# A nanobody against an Acinetobacter SWIM zinc finger protein

## The starting design

The starting design is a 116-residue nanobody (VHH), modelled against a SWIM zinc finger family protein from Acinetobacter johnsonii. The target sequence may represent just one domain.

Target: MSSLINFLSRFSNATLQRSLSYAKHIDRETIEFFEENDDVTMYAQIEGTDYYDTAITYNLKKDRLIDDDCTCPVGYNCKHAAALARLFFQEYRQEFQQRYADSQS

Starting nanobody: QVQLVESGGGLVRTGGSLRLSCAASGSRYHRGPRKWYRQAPGLQREWIATIYLGRRTKYASSVEGRFTGSRENEETVYLYLNNLEPEDTAVYYCEVIEFGDGVSYWGQGTQVTVSS

Numbering is sequential along each chain, with no antibody scheme. Every structure here, and every gain, loss or tie, is a computed estimate and not a measurement.

CDR2 lies against an acidic strand of the target. Its Y52 hydrogen-bonds to target D67 and rests on D69, while L53 and G54 make backbone hydrogen bonds to D69. Binder R56 forms a salt bridge with D67, hydrogen-bonds to the D68 backbone and leans on target Y76. In CDR3, I97 covers target F34, and F99 sits against target T41 and Y43. Two binder glutamates lie near like charges: framework E74 by target D53, and CDR3 E95 by target E36.

Each mutant is built on, and compared with, the baseline, meaning the best design up to that point.

## CDR2 and the acidic strand

R56->N, in CDR2, underperforms the baseline by a wide margin in silico. Arginine reaches target D67, D68 and Y76, whereas the asparagine mutant cannot be placed reliably. A short, neutral side chain cannot form the salt bridge, which probably contributes.

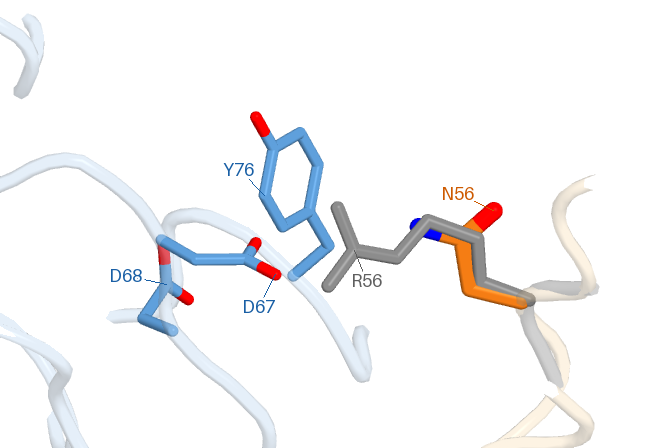
R56->N overlaid on the baseline pose near target D67, D68 and Y76, with the old side chain gray, the new one orange and target residues blue. Throughout, dashed lines are the polar contacts of just the one model drawn; the discussion ignores those that don't recur across predictions.

A mutant combining Y52->F and R56->H in CDR2 with G102->S and S104->Y in CDR3 underperforms in silico. Its placement is uncertain. It removes both the hydroxyl and the arginine that engage target D67, a plausible cost, though none of the changes is isolated. Beforehand, G102 only grazes target F34 and S104 has no stable partner.

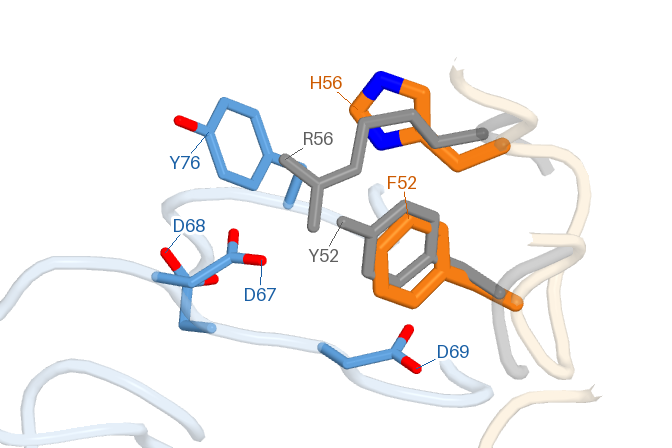
Y52->F and R56->H overlaid on the baseline pose, with target D67, D68, D69 and Y76.

## CDR3 and the aromatic face

F99->Y outperforms the baseline in silico and is carried forward. The ring stays against target T41 and Y43 and now also meets F34, A55 and D69, with a hydrogen bond to D69. Binder L53 stops resting on D69 in this model. Tyrosine seems suited to a spot where an aromatic surface borders an acidic one.

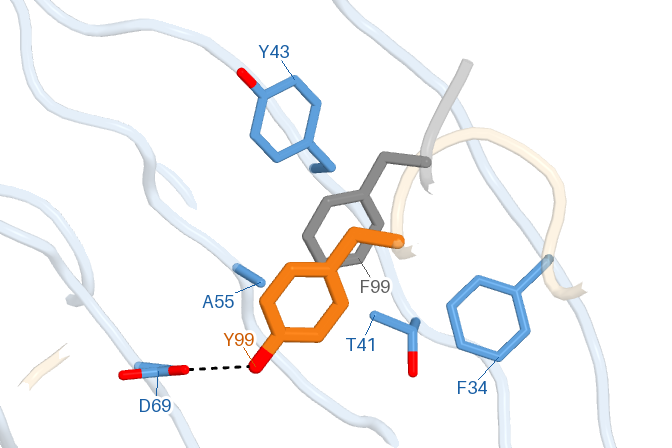
F99->Y among target F34, T41, Y43, A55 and D69.

Next door, G100->R underperforms heavily in silico. Glycine only brushes target E32, while arginine lies against Y43. The nanobody shifts, and its E74 is no longer near target D53. These contacts look harmless, so the cost may lie in the shift or in the loss of glycine's flexibility.

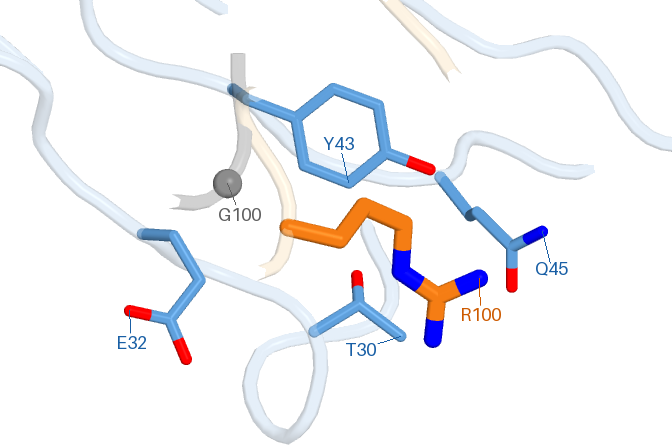
G100->R with target T30, E32, Y43 and Q45.

With V103->A, also in CDR3, the design outperforms in silico and becomes the baseline. Neither side chain makes lasting contact with the target, so the contacts do not explain the gain.

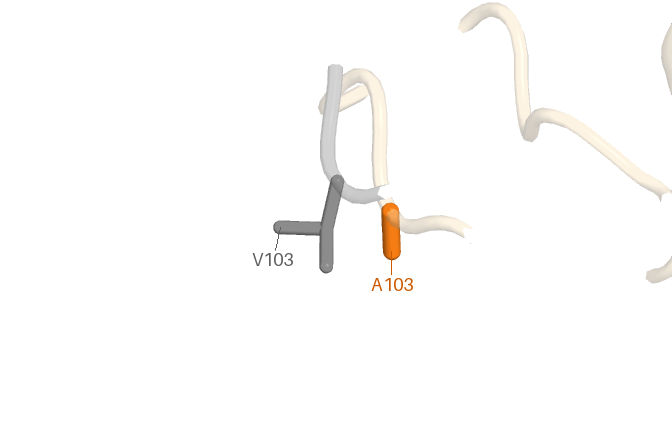
V103->A, with no target residue close enough to draw.

## The CDR loops around D53, D67 and D69

Together, R31->L in CDR1, Y52->W, G54->E and G102->N underperform by a long way in silico. No dependable pose emerges. In this baseline, R31 forms a salt bridge with target D53, Y52 bonds to D67, the G54 backbone bonds to D69 and G102 skims F34. Removing a positive charge and adding a negative one plausibly suits this acidic surface poorly, but the blame cannot be divided.

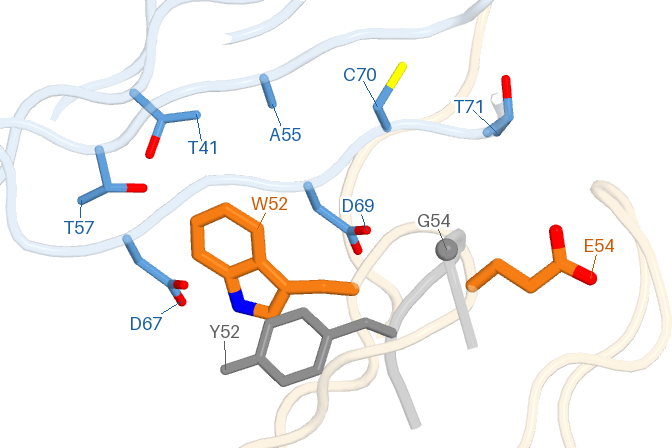
Y52->W and G54->E, with target residues including D67, D69, C70 and T71.

R56->P underperforms severely in silico, and the model no longer settles on a pose. Proline has neither the charge for target D67 nor the reach for D68 and Y76, and it may also distort CDR2.

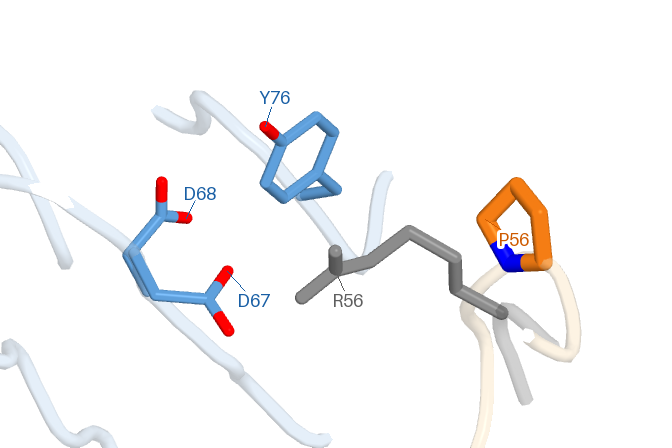
R56->P overlaid on the baseline pose beside target D67, D68 and Y76.

The mutant carrying Y52->G, K58->E, G100->R and G102->K greatly underperforms in silico. Its position on the target is unresolved. Y52 loses the side chain that meets target D67 and D69, and K58, at the fringe of D67, turns acidic. The two CDR3 glycines, which lightly touch target E32, F33, F34 and Y43 between them, become bulky. Any of these could contribute.

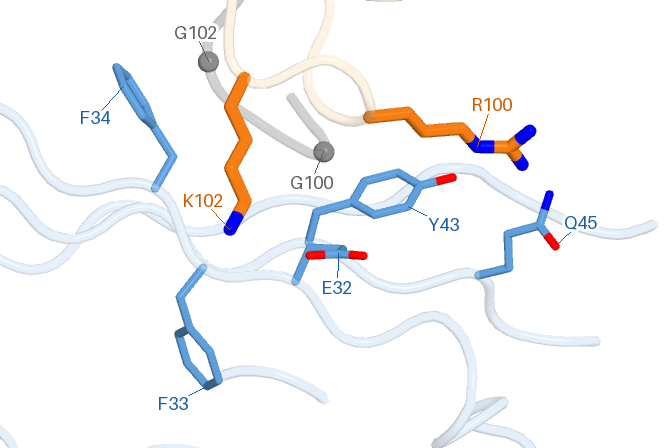
G100->R and G102->K overlaid on the baseline pose, with target E32, F33, F34, Y43 and Q45.

## The rim of the interface

G100->R alone, now on the baseline containing A103, strongly underperforms in silico. Glycine skims target E32, F33 and Y43. Arginine makes only glancing contact with E32 and Y43, and the pose moves again. In this setting the long side chain apparently gains little to offset that movement.

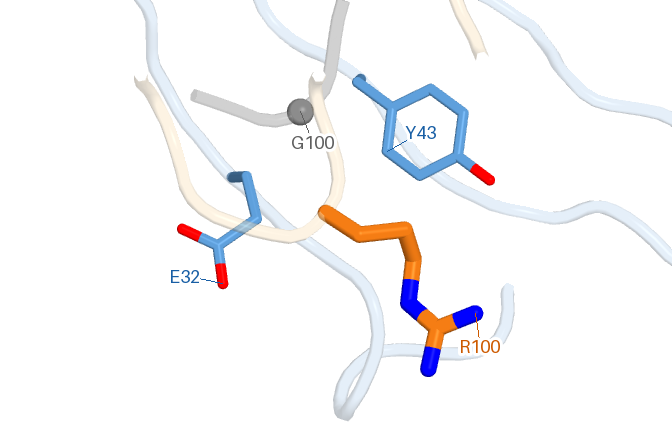
G100->R beside target E32 and Y43.

In CDR2, G54->K underperforms by a large margin in silico. Glycine's backbone bonds to target D69, while the lysine mutant has no trustworthy placement. A positive charge might seem welcome here, but there may be little room for a side chain.

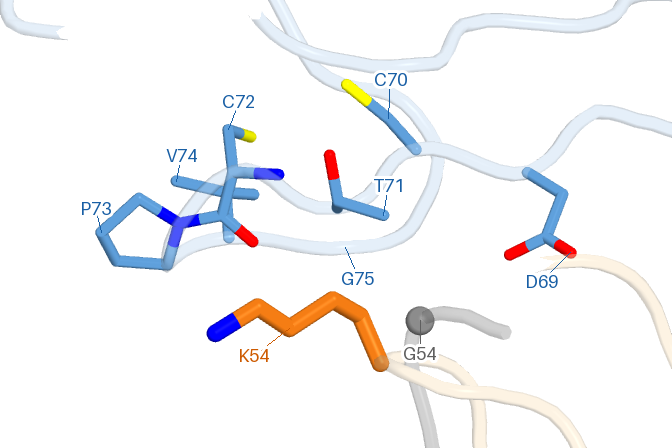
G54->K overlaid on the baseline pose against target residues D69 to G75.

Combining L53->M and R55->K in CDR2 with G100->R and G102->A in CDR3 outperforms in silico, and all four changes enter the baseline. Binder L53 rests on target D69 and T71. Methionine keeps the D69 contact and backbone hydrogen bond but trades T71 for target D53, which binder R31 no longer lies against. Binder position 55 stays free of the target. R100 now settles against target T30 and Y43, and A102 brushes E32 and F33 as well as F34.

No single change can take the credit. Since G100->R underperforms on its own, its effect appears to depend on the accompanying changes.

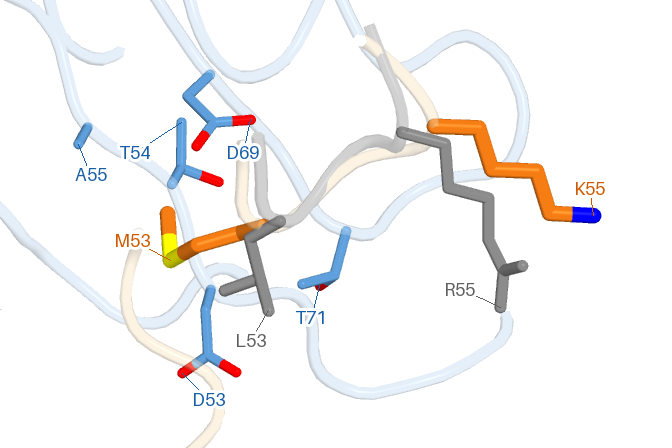
L53->M and R55->K with target D53, T54, A55, D69 and T71.

## The centre of the interface and CDR1

R31->L and G32->S in CDR1, with Y52->G and K58->E in CDR2, underperform badly in silico. The pose becomes unreliable. Of these binder positions, only Y52 holds steady contacts in the baseline, with target D67 and D69. Its loss is one candidate cause, alongside a more negative charge facing an acidic target.

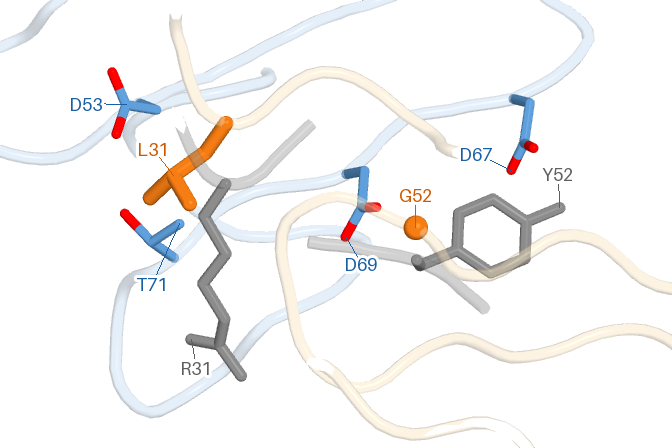
Y52->G and R31->L with target D53, D67, D69 and T71.

A mutant with Y52->D, M53->Q, I97->Y and A102->V underperforms by a wide gap in silico and cannot be positioned with confidence. Aspartate would put a negative charge where Y52 meets target D67 and D69, and glutamine replaces the methionine lying on target D53 and D69. The CDR3 changes add bulk beside target F34. Repulsion or crowding could be responsible.

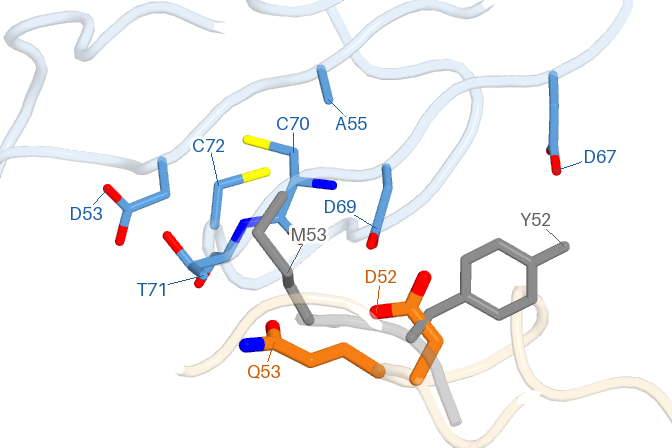
M53->Q and Y52->D overlaid on the baseline pose, with target residues including D53, D67 and D69.

For Y99->I in CDR3, the result is a large underperformance in silico. Tyrosine spans target F34, T41, Y43 and A55. Isoleucine keeps F34 and Y43 and, like binder R100, picks up E32, but loses T41 and A55. A flat ring appears to fill this site better than a shorter, branched side chain.

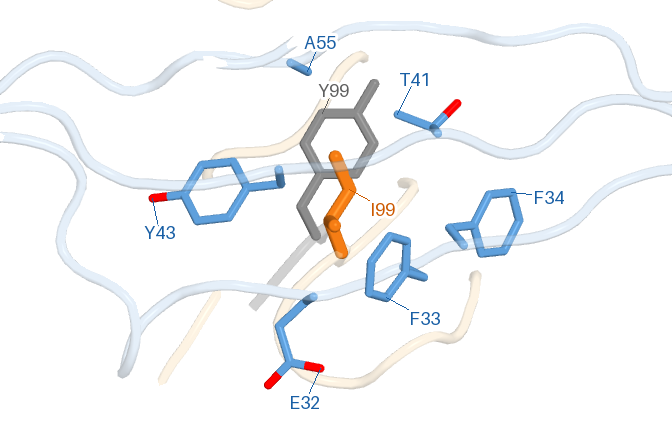
Y99->I among target E32, F33, F34, T41, Y43 and A55.

H30->K, in CDR1, underperforms sharply in silico. The histidine has no stable target contact, yet the lysine mutant lacks a reliable pose. The contacts offer no explanation, though an effect on loop shape is possible.

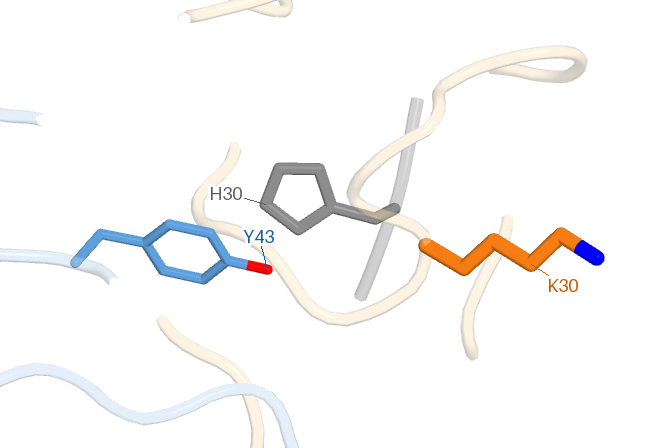
H30->K with target Y43.

## CDR2 between D67 and Y76

G54->F underperforms by a wide margin in silico. The baseline's backbone bond to target D69 gives way to an undetermined pose. Phenylalanine and lysine differ in chemistry but fare alike, suggesting that this position needs glycine's small size or backbone freedom.

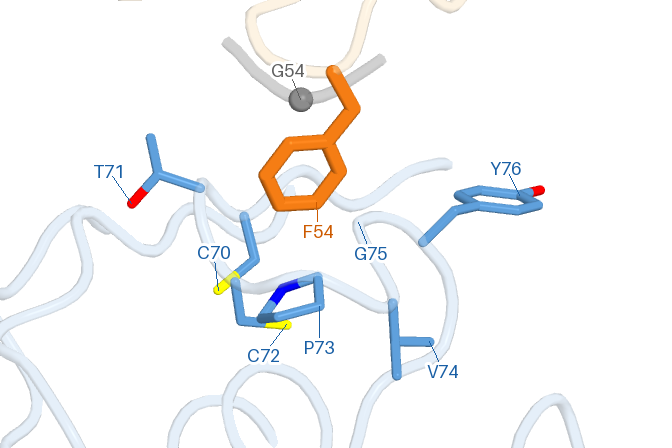
G54->F overlaid on the baseline pose against target residues C70 to Y76.

Taken together, Y52->R, G54->Y, R100->Y and A102->K heavily underperform in silico, with no clear placement. In the baseline, the CDR2 pair engages target D67 and D69, R100 lies on target T30 and Y43, and A102 skims E32 to F34. A bulky residue at binder position 54 may be enough to account for this, so little can be concluded about the other changes.

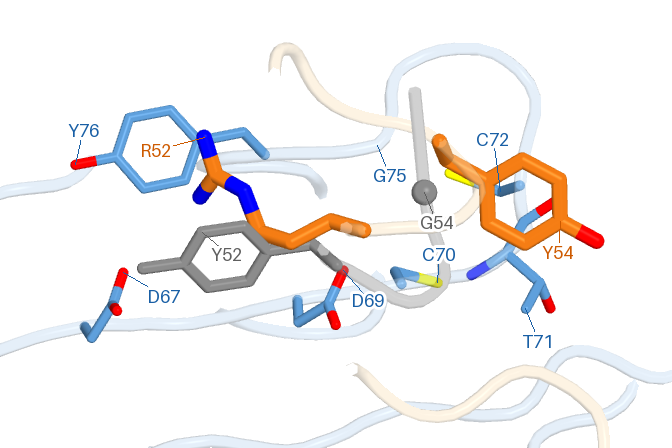
G54->Y and Y52->R overlaid on the baseline pose, with target residues including D67, D69, T71 and Y76.

On its own, Y52->G underperforms in silico, though less than the combinations containing it. The hydrogen bond to target D67 goes, and glycine scarcely reaches D69. The loop's contacts rearrange: binder M53 meets target T54, K55 bonds to the backbone of target P73, and R56 trades its D68 backbone bond for a hydrogen bond to Y76. These apparently do not make up for the missing tyrosine.

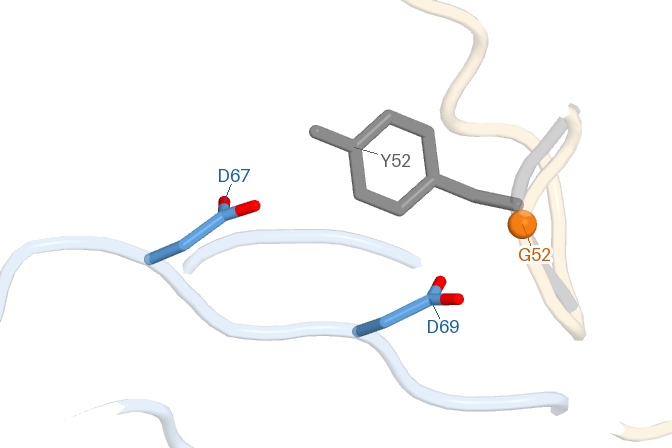
Y52->G beside target D67 and D69.

R56->Y greatly underperforms in silico and leaves the pose in doubt. A ring could in principle lie against target Y76, but it cannot replace the salt bridge to D67 and may not reach the D68 backbone. Every replacement tried here gives up arginine's full positive charge, which is a likely shared cause.

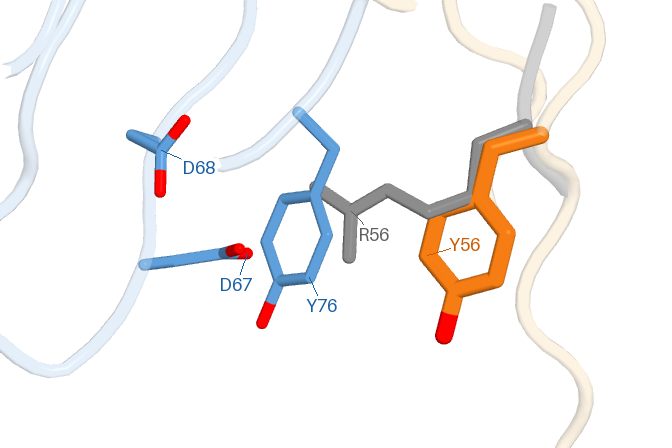
R56->Y overlaid on the baseline pose near target D67, D68 and Y76.

## The final design and what the target favors

The best design overall carries L53->M, R55->K, F99->Y, G100->R, G102->A and V103->A, and it far outperforms the start in silico.

Final nanobody: QVQLVESGGGLVRTGGSLRLSCAASGSRYHRGPRKWYRQAPGLQREWIATIYMGKRTKYASSVEGRFTGSRENEETVYLYLNNLEPEDTAVYYCEVIEYRDAASYWGQGTQVTVSS

Its interface is predicted with confidence and includes a salt bridge from binder K35 to target E36, plus contact between binder S104 and target F34. The hydrogen bond first seen from Y99 to target D69 is absent from this model.

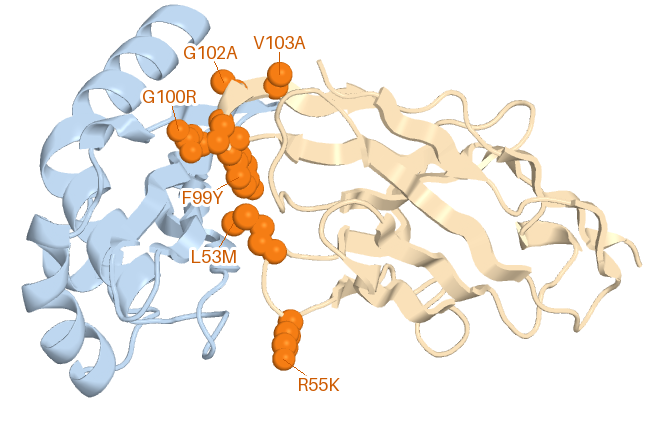
The whole final complex, with the target pale blue, the binder pale orange and side chains that differ from the start as orange spheres.

On the target's acidic strand, the predictions favor a CDR2 with arginine at 56 to span D67, D68 and Y76, tyrosine at 52 to bond to D67 and cover D69, and glycine at 54. Backbone bonds from binder positions 53 and 54 to D69 complete this patch. On the aromatic face, they favor a ring at binder position 99, preferably tyrosine, with I97 alongside on target F34. Alanine is preferred to valine at 103, while M53, K55, R100 and A102 are supported only as a set.

The predictions argue against replacing binder R56, adding bulk at 54, removing the ring at 52 or 99, or introducing R100 alone. Extra acidic residues in CDR2 also look unfavorable, although they appear only in combinations. Finally, H30->K shows that a position without steady target contact is not necessarily free to change.